Q: What surface does this minibinder have to cover on its target, a DUF7668 domain-containing protein from Pseudomonadota?

The target sequence, possibly one domain of the full protein, is: MERLPLSATDDQLIEFADRWAALMEQENYEGAFAFTGHVPEMKWSPSLVRDVIKAYDRRDPAQRVTVYGEPTDITQRKEVSRWARNRRGEIAEIWYDLNIDGLASDLTATFVVVETDAGLEIKLNEIHVM

The 74-residue starting binder is: RRRRDRVRDAARAARAALRSGELSEEEVAEVARDFLEDLLELVREGDVSPDDAVDHFMRFLRQARKYYPEFFDR

Backbone model:
């Protein structure tokens, strides 16, 4: 799992999520799972990460996340919310709208950013419909 | 598409309101009530299905329990 510098910008946090999305696009679910931390309240596994995407439209088992999606305008938002470090060490949350099969979707992945002595740890939180 | 943005913006704002971990029980209840009212309005307007609205509210409650376990683990 890669950590980012404590000084990471919103763009660098979003770029981290883009790299995760690229692994998901390759259907490298083991790699995507290993790329992030995971919030303890979710029982994430490589198979669960895959199954959440495949369940988006059960009629299309070949569907996958893509980094690129149309329309490219304001509809697929990638945003960081920051706050004062809380008792869990959390300083931010990333909201990252997903594209499926080259098209904008209503799926969003959220990540929690945790401050540690070794840098920022990015934890996959949820993948859910908006 | 604008419909989904409205639901997402409401959920994001409600969860951001929880993030300090420093709200009183009454303030958490107020955030929850305000978010629920937002979701009900979006349902009435056809911007979100009732089932999806319930899912959003349950995810919000999971976040509230994460940040304020003392109000939930009684």

A: The surface is mostly strands and loops, with a little helix. It mixes acidic side chains such as E93, D97 and E126 with basic R77 and R87 and hydrophobic W83, W95 and M130. All structures and binding outcomes here come from computation, with nothing measured. Each candidate is built on, and compared with, the parent sequence, meaning the best design so far.

Q: What does R1V/R4V do at the binder's N-terminus and first helix?

A: The starting binder has no reliable placement on the target, so neither arginine has known partners. The pair is predicted to be harmless, but no help. The binder remains unplaced, and the parent sequence stays.

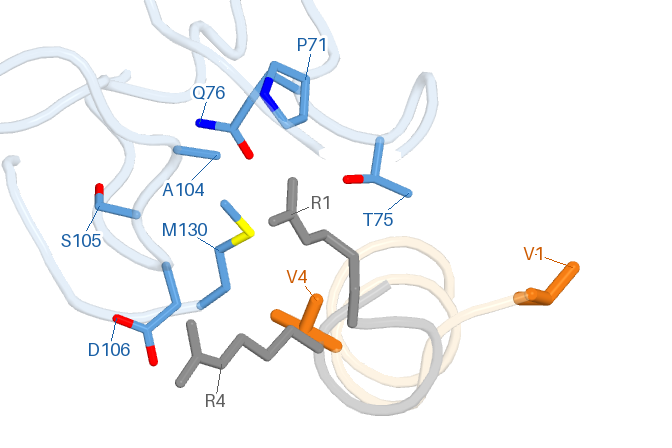
R1V/R4V is shown near target T75, Q76 and D106, with old side chains gray, new ones orange and target residues blue. Dashes in these pictures mark polar contacts in a single prediction; the text counts only contacts that most of the models share.

Q: And reversing the first residue's charge with R1D?

A: Binder R1 lies in the terminal loop, without defined contacts. Predicted binding is about the same. Aspartate leaves the docking just as uncertain and is not kept.

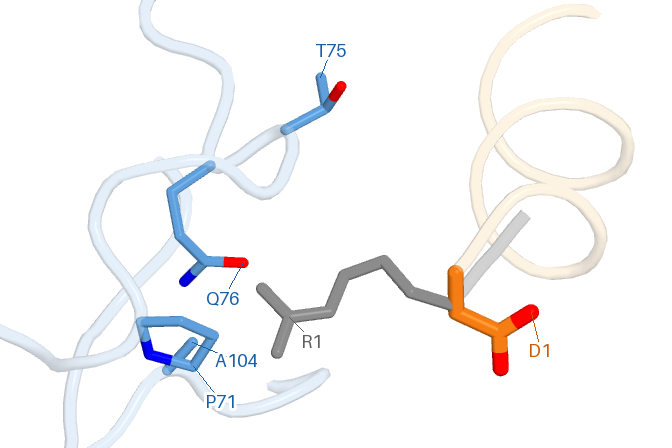
R1D is shown with target P71, T75, Q76 and A104.

Q: What about R8L/R12L in the first helix?

A: Neither arginine can be assigned a partner yet. This candidate is expected to be a weaker binder and is dropped. It exchanges two charges for hydrophobic surface, but there is no dependable structure to explain the loss.

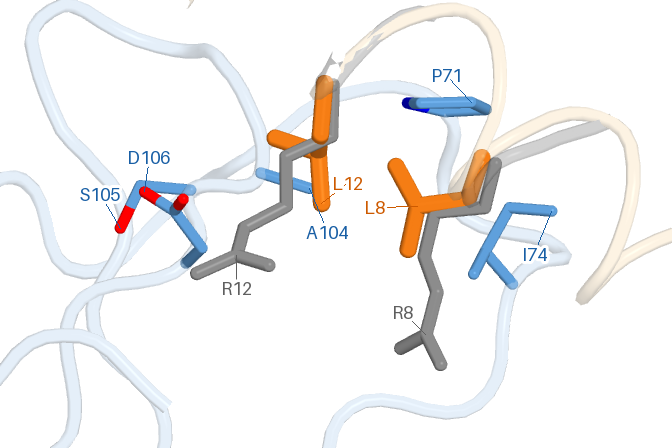
R8L/R12L appears near target I74, S105 and D106, with the old binder overlaid on the new pose.

Q: How does D5G fare in the same helix?

A: Binder D5 has no established contact, and replacing it is predicted to be neutral. The glycine only grazes target R77, probably too little to matter. The parent sequence stands.

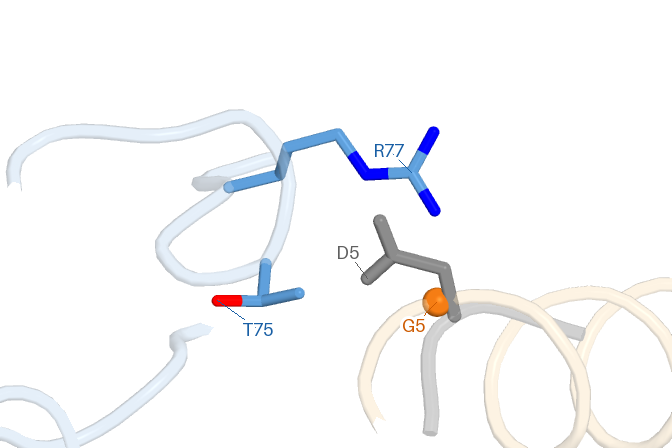
D5G is shown beside target T75 and R77.

Q: What happens with D5E/K66R?

A: These residues sit in the first and third helices, with their partners unresolved. There is no predicted gain or loss. Both charges are preserved, the binding position stays uncertain, and neither substitution is carried forward.

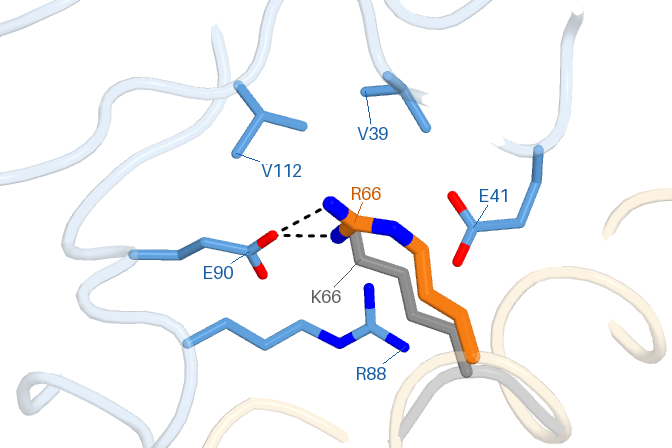
K66R is shown among target V39, E41, R88 and E90.

Q: And R12S/S20H/R59K?

A: The positions span the first helix, the following loop and the third helix, all without assignable contacts. The combination is predicted to be harmful and is discarded. With the binder still unplaced, the cause is unclear.

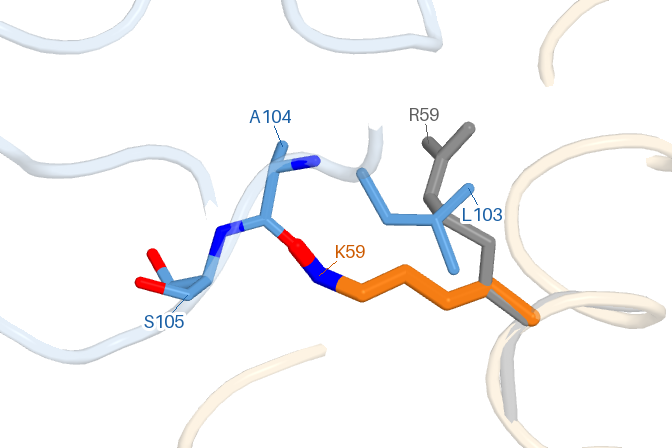
R59K appears near target L103, A104 and S105, with the old binder superimposed on the new pose.

Q: What comes of A11V/A16K/E22G?

A: The alanines are in the first helix and the glutamate in the next loop, again with no known partners. The result is a predicted gain, and this becomes the parent sequence. The binder now has a defined position: its V11 rests against target W95, and its K16 hydrogen-bonds to the backbone of target R82. Binder G22 makes no consistent contact. Added hydrophobic bulk and a longer polar reach may anchor the helix, though no substitution can be credited alone.

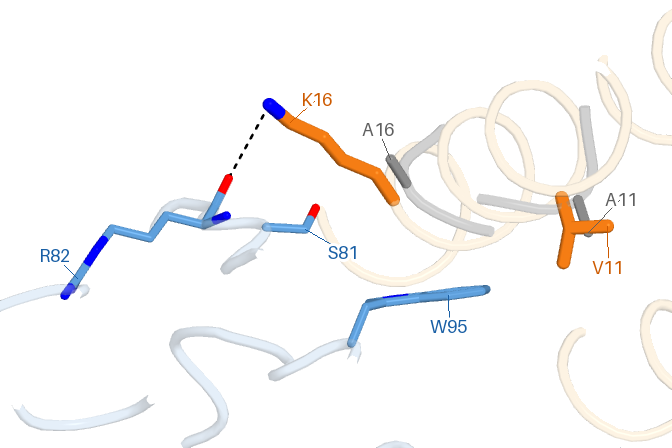
A11V and A16K are shown with target S81, R82 and W95.

Q: On that background, what does R4F/R62E do?

A: Binder R4 hydrogen-bonds to target Q76 and the backbones of T75 and S105, and lies against D106. Binder R62, in the third helix, has no lasting contact. The pair brings a predicted loss and is dropped. The docking becomes uncertain again, plausibly because phenylalanine cannot supply those hydrogen bonds, although the charge reversal may contribute.

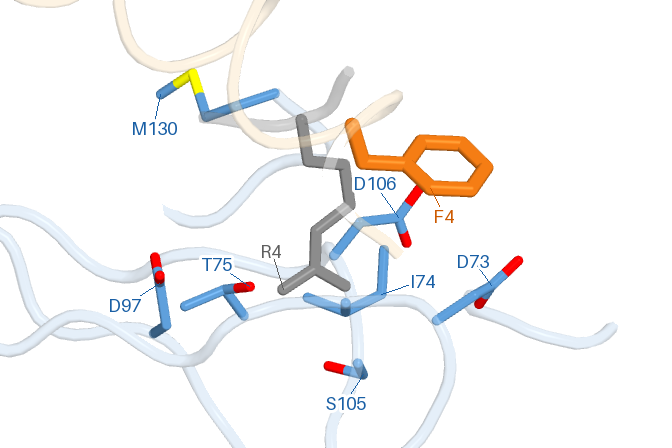
R4F is shown near target I74, T75, S105 and D106.

Q: What about R15L in the first helix?

A: Binder R15 forms a salt bridge with target E126. Leucine is predicted to be harmless, though it is not adopted. It meets target W95, while binder D55 and R59 lose hydrogen bonds to target H128 and binder K66 loses its bridge to target E90. Hydrophobic packing may offset the missing polar contacts.

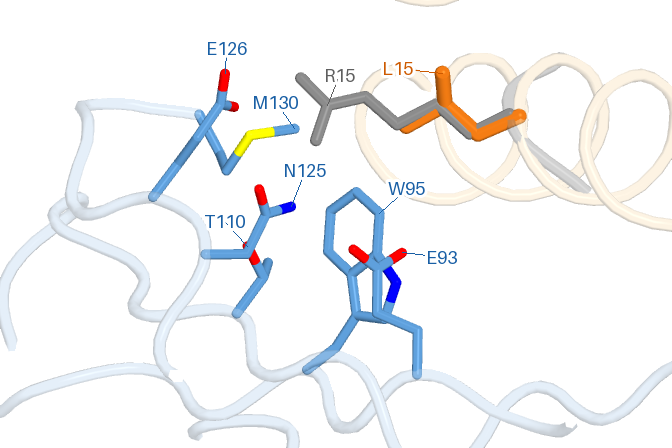
R15L is shown with target E93, W95 and E126.

Q: And R15V?

A: This removes the same bridge to target E126. The candidate is expected to be a weaker binder, so arginine stays. No reliable placement remains. Valine is shorter than leucine and less suited to helices, so it may give up the bridge without packing well in return.

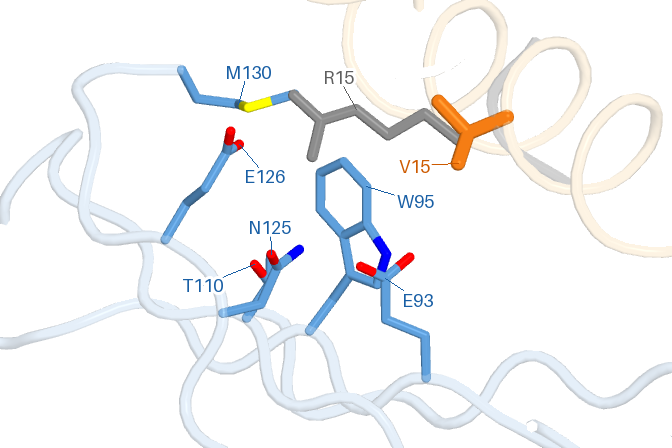
R15V is shown among target W95, E126 and M130.

Q: How does R1Q/R8Q turn out?

A: Binder R1 touches target T75. Binder R8 bridges to target D97, hydrogen-bonds to the T75 backbone, and lies along M130 and the similarly charged R77. The predicted loss is large, and the pair is rejected. The binder no longer settles in a defined position. Losing R8's many contacts is the likelier cause, but this pair cannot separate the two.

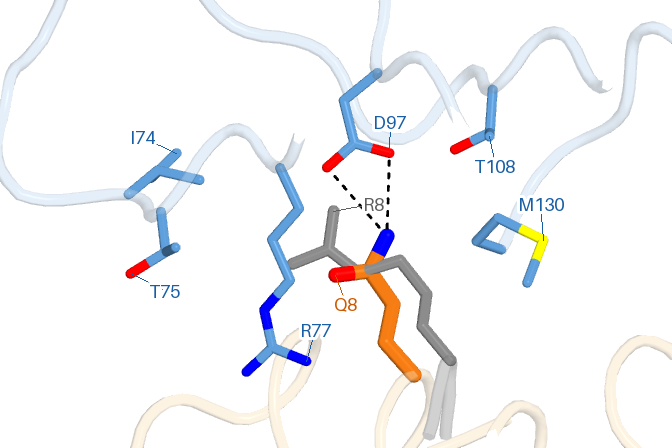
R8Q is shown with target T75, R77, D97 and M130.

Q: What does R8N do by itself?

A: It replaces that same arginine between target T75, R77, D97 and M130. It is predicted to be very harmful and is not kept. The docking is again unresolved, so changing this position alone is enough. Asparagine probably lacks the reach and packing surface to stand in for arginine.

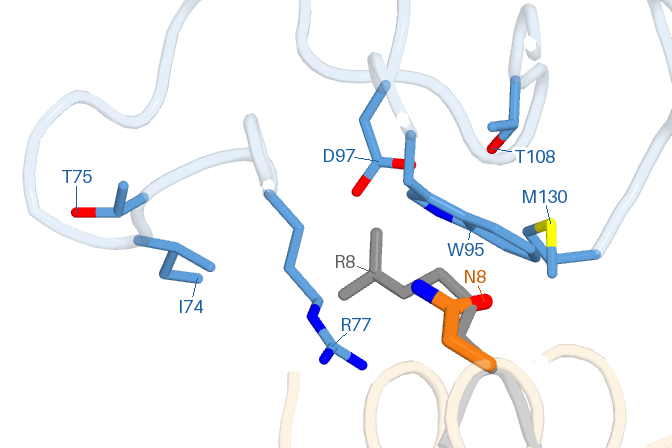
R8N is shown near target R77, W95 and D97.

Q: And R1E/R8Y/K66M?

A: Binder R1 and R8 have the contacts just described. Binder K66 bridges to target E41 and E90 and presses against the positive R88. Predicted binding is essentially unchanged, as is the parent sequence. The tyrosine packs against target R77, D97 and M130 and hydrogen-bonds to D97 and T108. The methionine meets target V39 and E41, while the glutamate only brushes T75. The first helix gains packing elsewhere, but both hydrogen bonds to target H128 disappear. A large hydrogen-bond donor seems able to replace binder R8, at least in this combination.

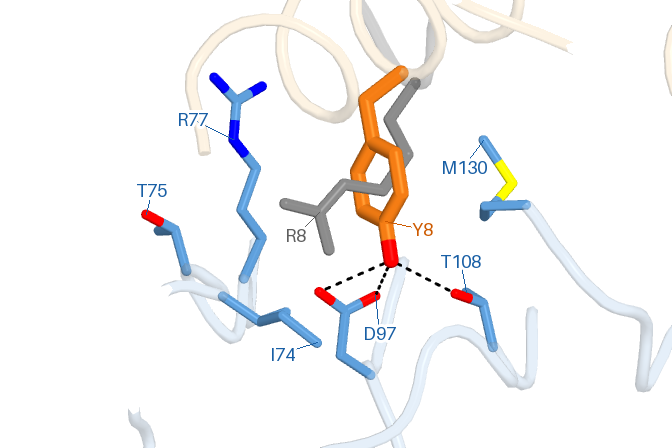
R8Y is shown with target R77, D97, T108 and M130.

Q: What about R8D/K66T?

A: The original residues hold salt bridges to target D97, E41 and E90. This candidate is expected to be a weaker binder and is set aside. The aspartate retains only contact with target M130, and the threonine scarcely reaches E41 and R88. The bonds to target H128 go too. Lost bridges probably outweigh new first-helix contacts with target W83, W95 and M130, though it is unclear why the loss is milder than with R8N.

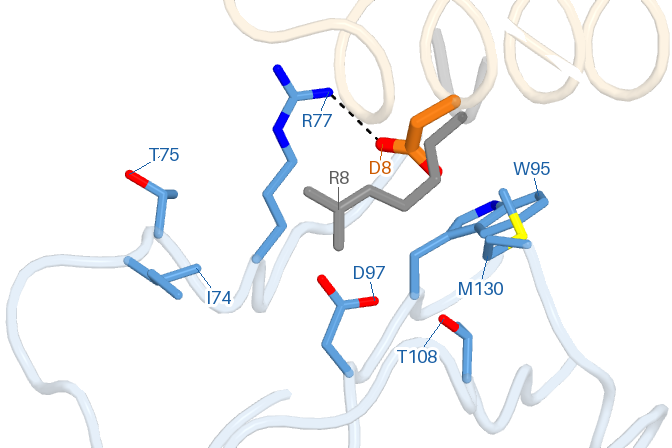
R8D is shown beside target R77, D97 and M130.

Q: What happens with R19K/G22E?

A: Binder R19, late in the first helix, touches target W83, bridges to E93 and makes a backbone hydrogen bond to N86. Binder G22 has no regular partner. The predicted gain is large, making this the parent sequence. Lysine keeps all three contacts, and the restored glutamate packs and forms a salt bridge with target R87. Binder R12 gains contacts with target E79 and S81, and binder R15 with W95, although the H128 bonds and binder K66's bridge to E90 are lost. Pairing with R87 is a plausible reason for the gain, but neither substitution is tested alone.

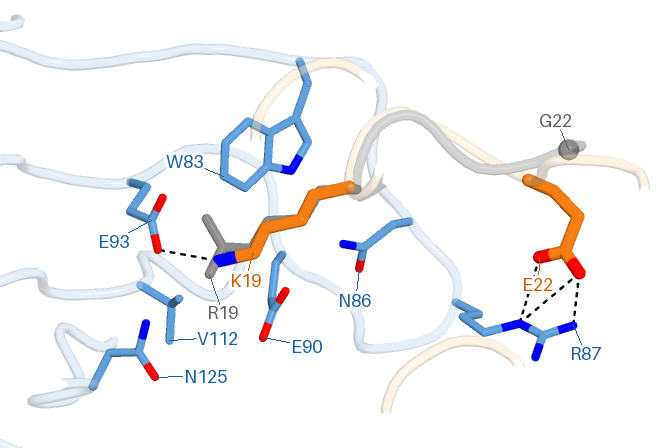
R19K/G22E is shown with target W83, N86, R87 and E93.

Q: How does K66R fare on its own here?

A: Binder K66 now rests against target E41, close to the positive R88. The substitution is predicted to be helpful and is carried forward. Arginine packs against both, bridges to E41 and hydrogen-bonds to target N125. Its broad charged group probably reaches more partners. The earlier D5E/K66R was neutral, perhaps because that binder had no settled interface.

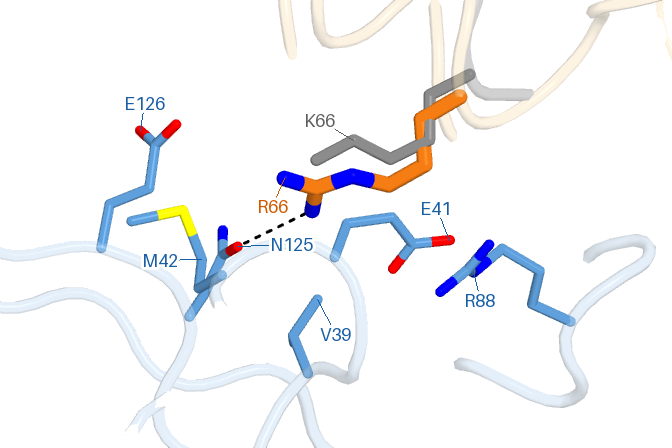
K66R is shown among target E41, R88 and N125.

Q: And Y67G, next door in the third helix?

A: Binder Y67 lies against target R88 and E90, hydrogen-bonds to E90, and bonds through its backbone to R87. Removing the ring is predicted to be harmless, but the parent sequence keeps it. Only the backbone bond survives. New bridges from binder R15 to target E93 and binder K19 to target E90 may compensate, even as binder R8 and V11 lose some contacts.

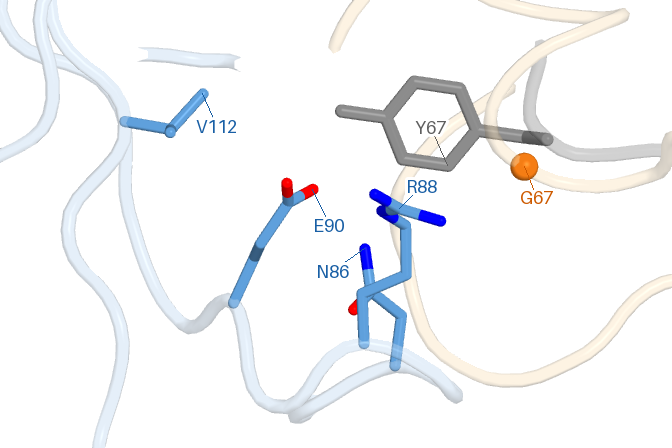
Y67G is shown with target N86, R88 and E90.

Q: What does Q63E do in that helix?

A: Binder Q63 hydrogen-bonds to target E126. The candidate is expected to be a stronger binder and becomes the parent sequence. Glutamate bonds to target N125 instead, despite the nearby negative E93. Binder D55 and R59 regain their bonds to target H128, and binder R15 replaces V11 against target M130, while binder S20 loses a bond to the target A84 backbone. The benefit may come from better seating of the third helix, since local charge does not explain it.

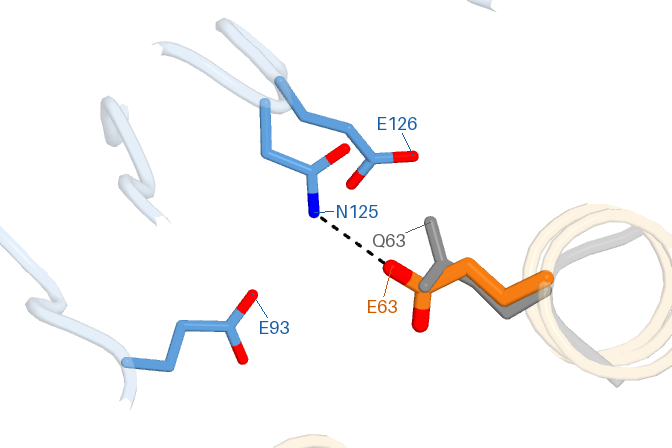
Q63E is shown beside target E93, N125 and E126.

Q: Which design is best overall?

A: That last candidate, which is expected to be a far stronger binder than the start and has a confidently modelled interface. It carries A11V/A16K/R19K/Q63E/K66R, with position 22 back to glutamate.

Its sequence is: RRRRDRVRDAVRAARKALKSGELSEEEVAEVARDFLEDLLELVREGDVSPDDAVDHFMRFLREARRYYPEFFDR

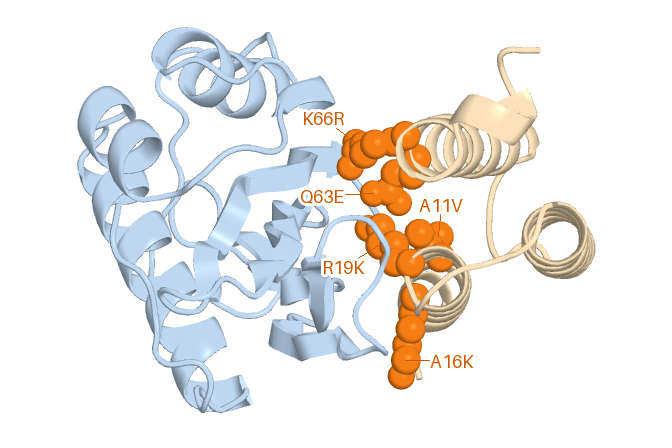
The whole final complex shows the target in pale blue, the binder in pale orange and side chains differing from the start as orange spheres.

Q: So what does this target want from a binder?

A: The predictions favor long side chains that combine packing with polar bonds. On the first helix, position 8 is the clearest case: arginine reaches target D97, and tyrosine is tolerated in one combination. Binder R4 bonds to the target T75 backbone, V11 and R12 cover target W95, and K16 and K19 cover target W83. Position 15 suits either arginine for target E126 or leucine for W95.

In the loop, the favored design has glutamate at 22 facing target R87. On the third helix, the predictions favor glutamate at 63 for target N125 and arginine at 66 for E41 and N125. Binder D55 and R59 engage target H128, though those bonds come and go, and the ring at binder position 67 appears dispensable.

The predictions disfavor smaller polar residues at position 8 and valine at 15. Replacing the arginines at 4 or 12 also looks risky, although that evidence comes only from combined substitutions.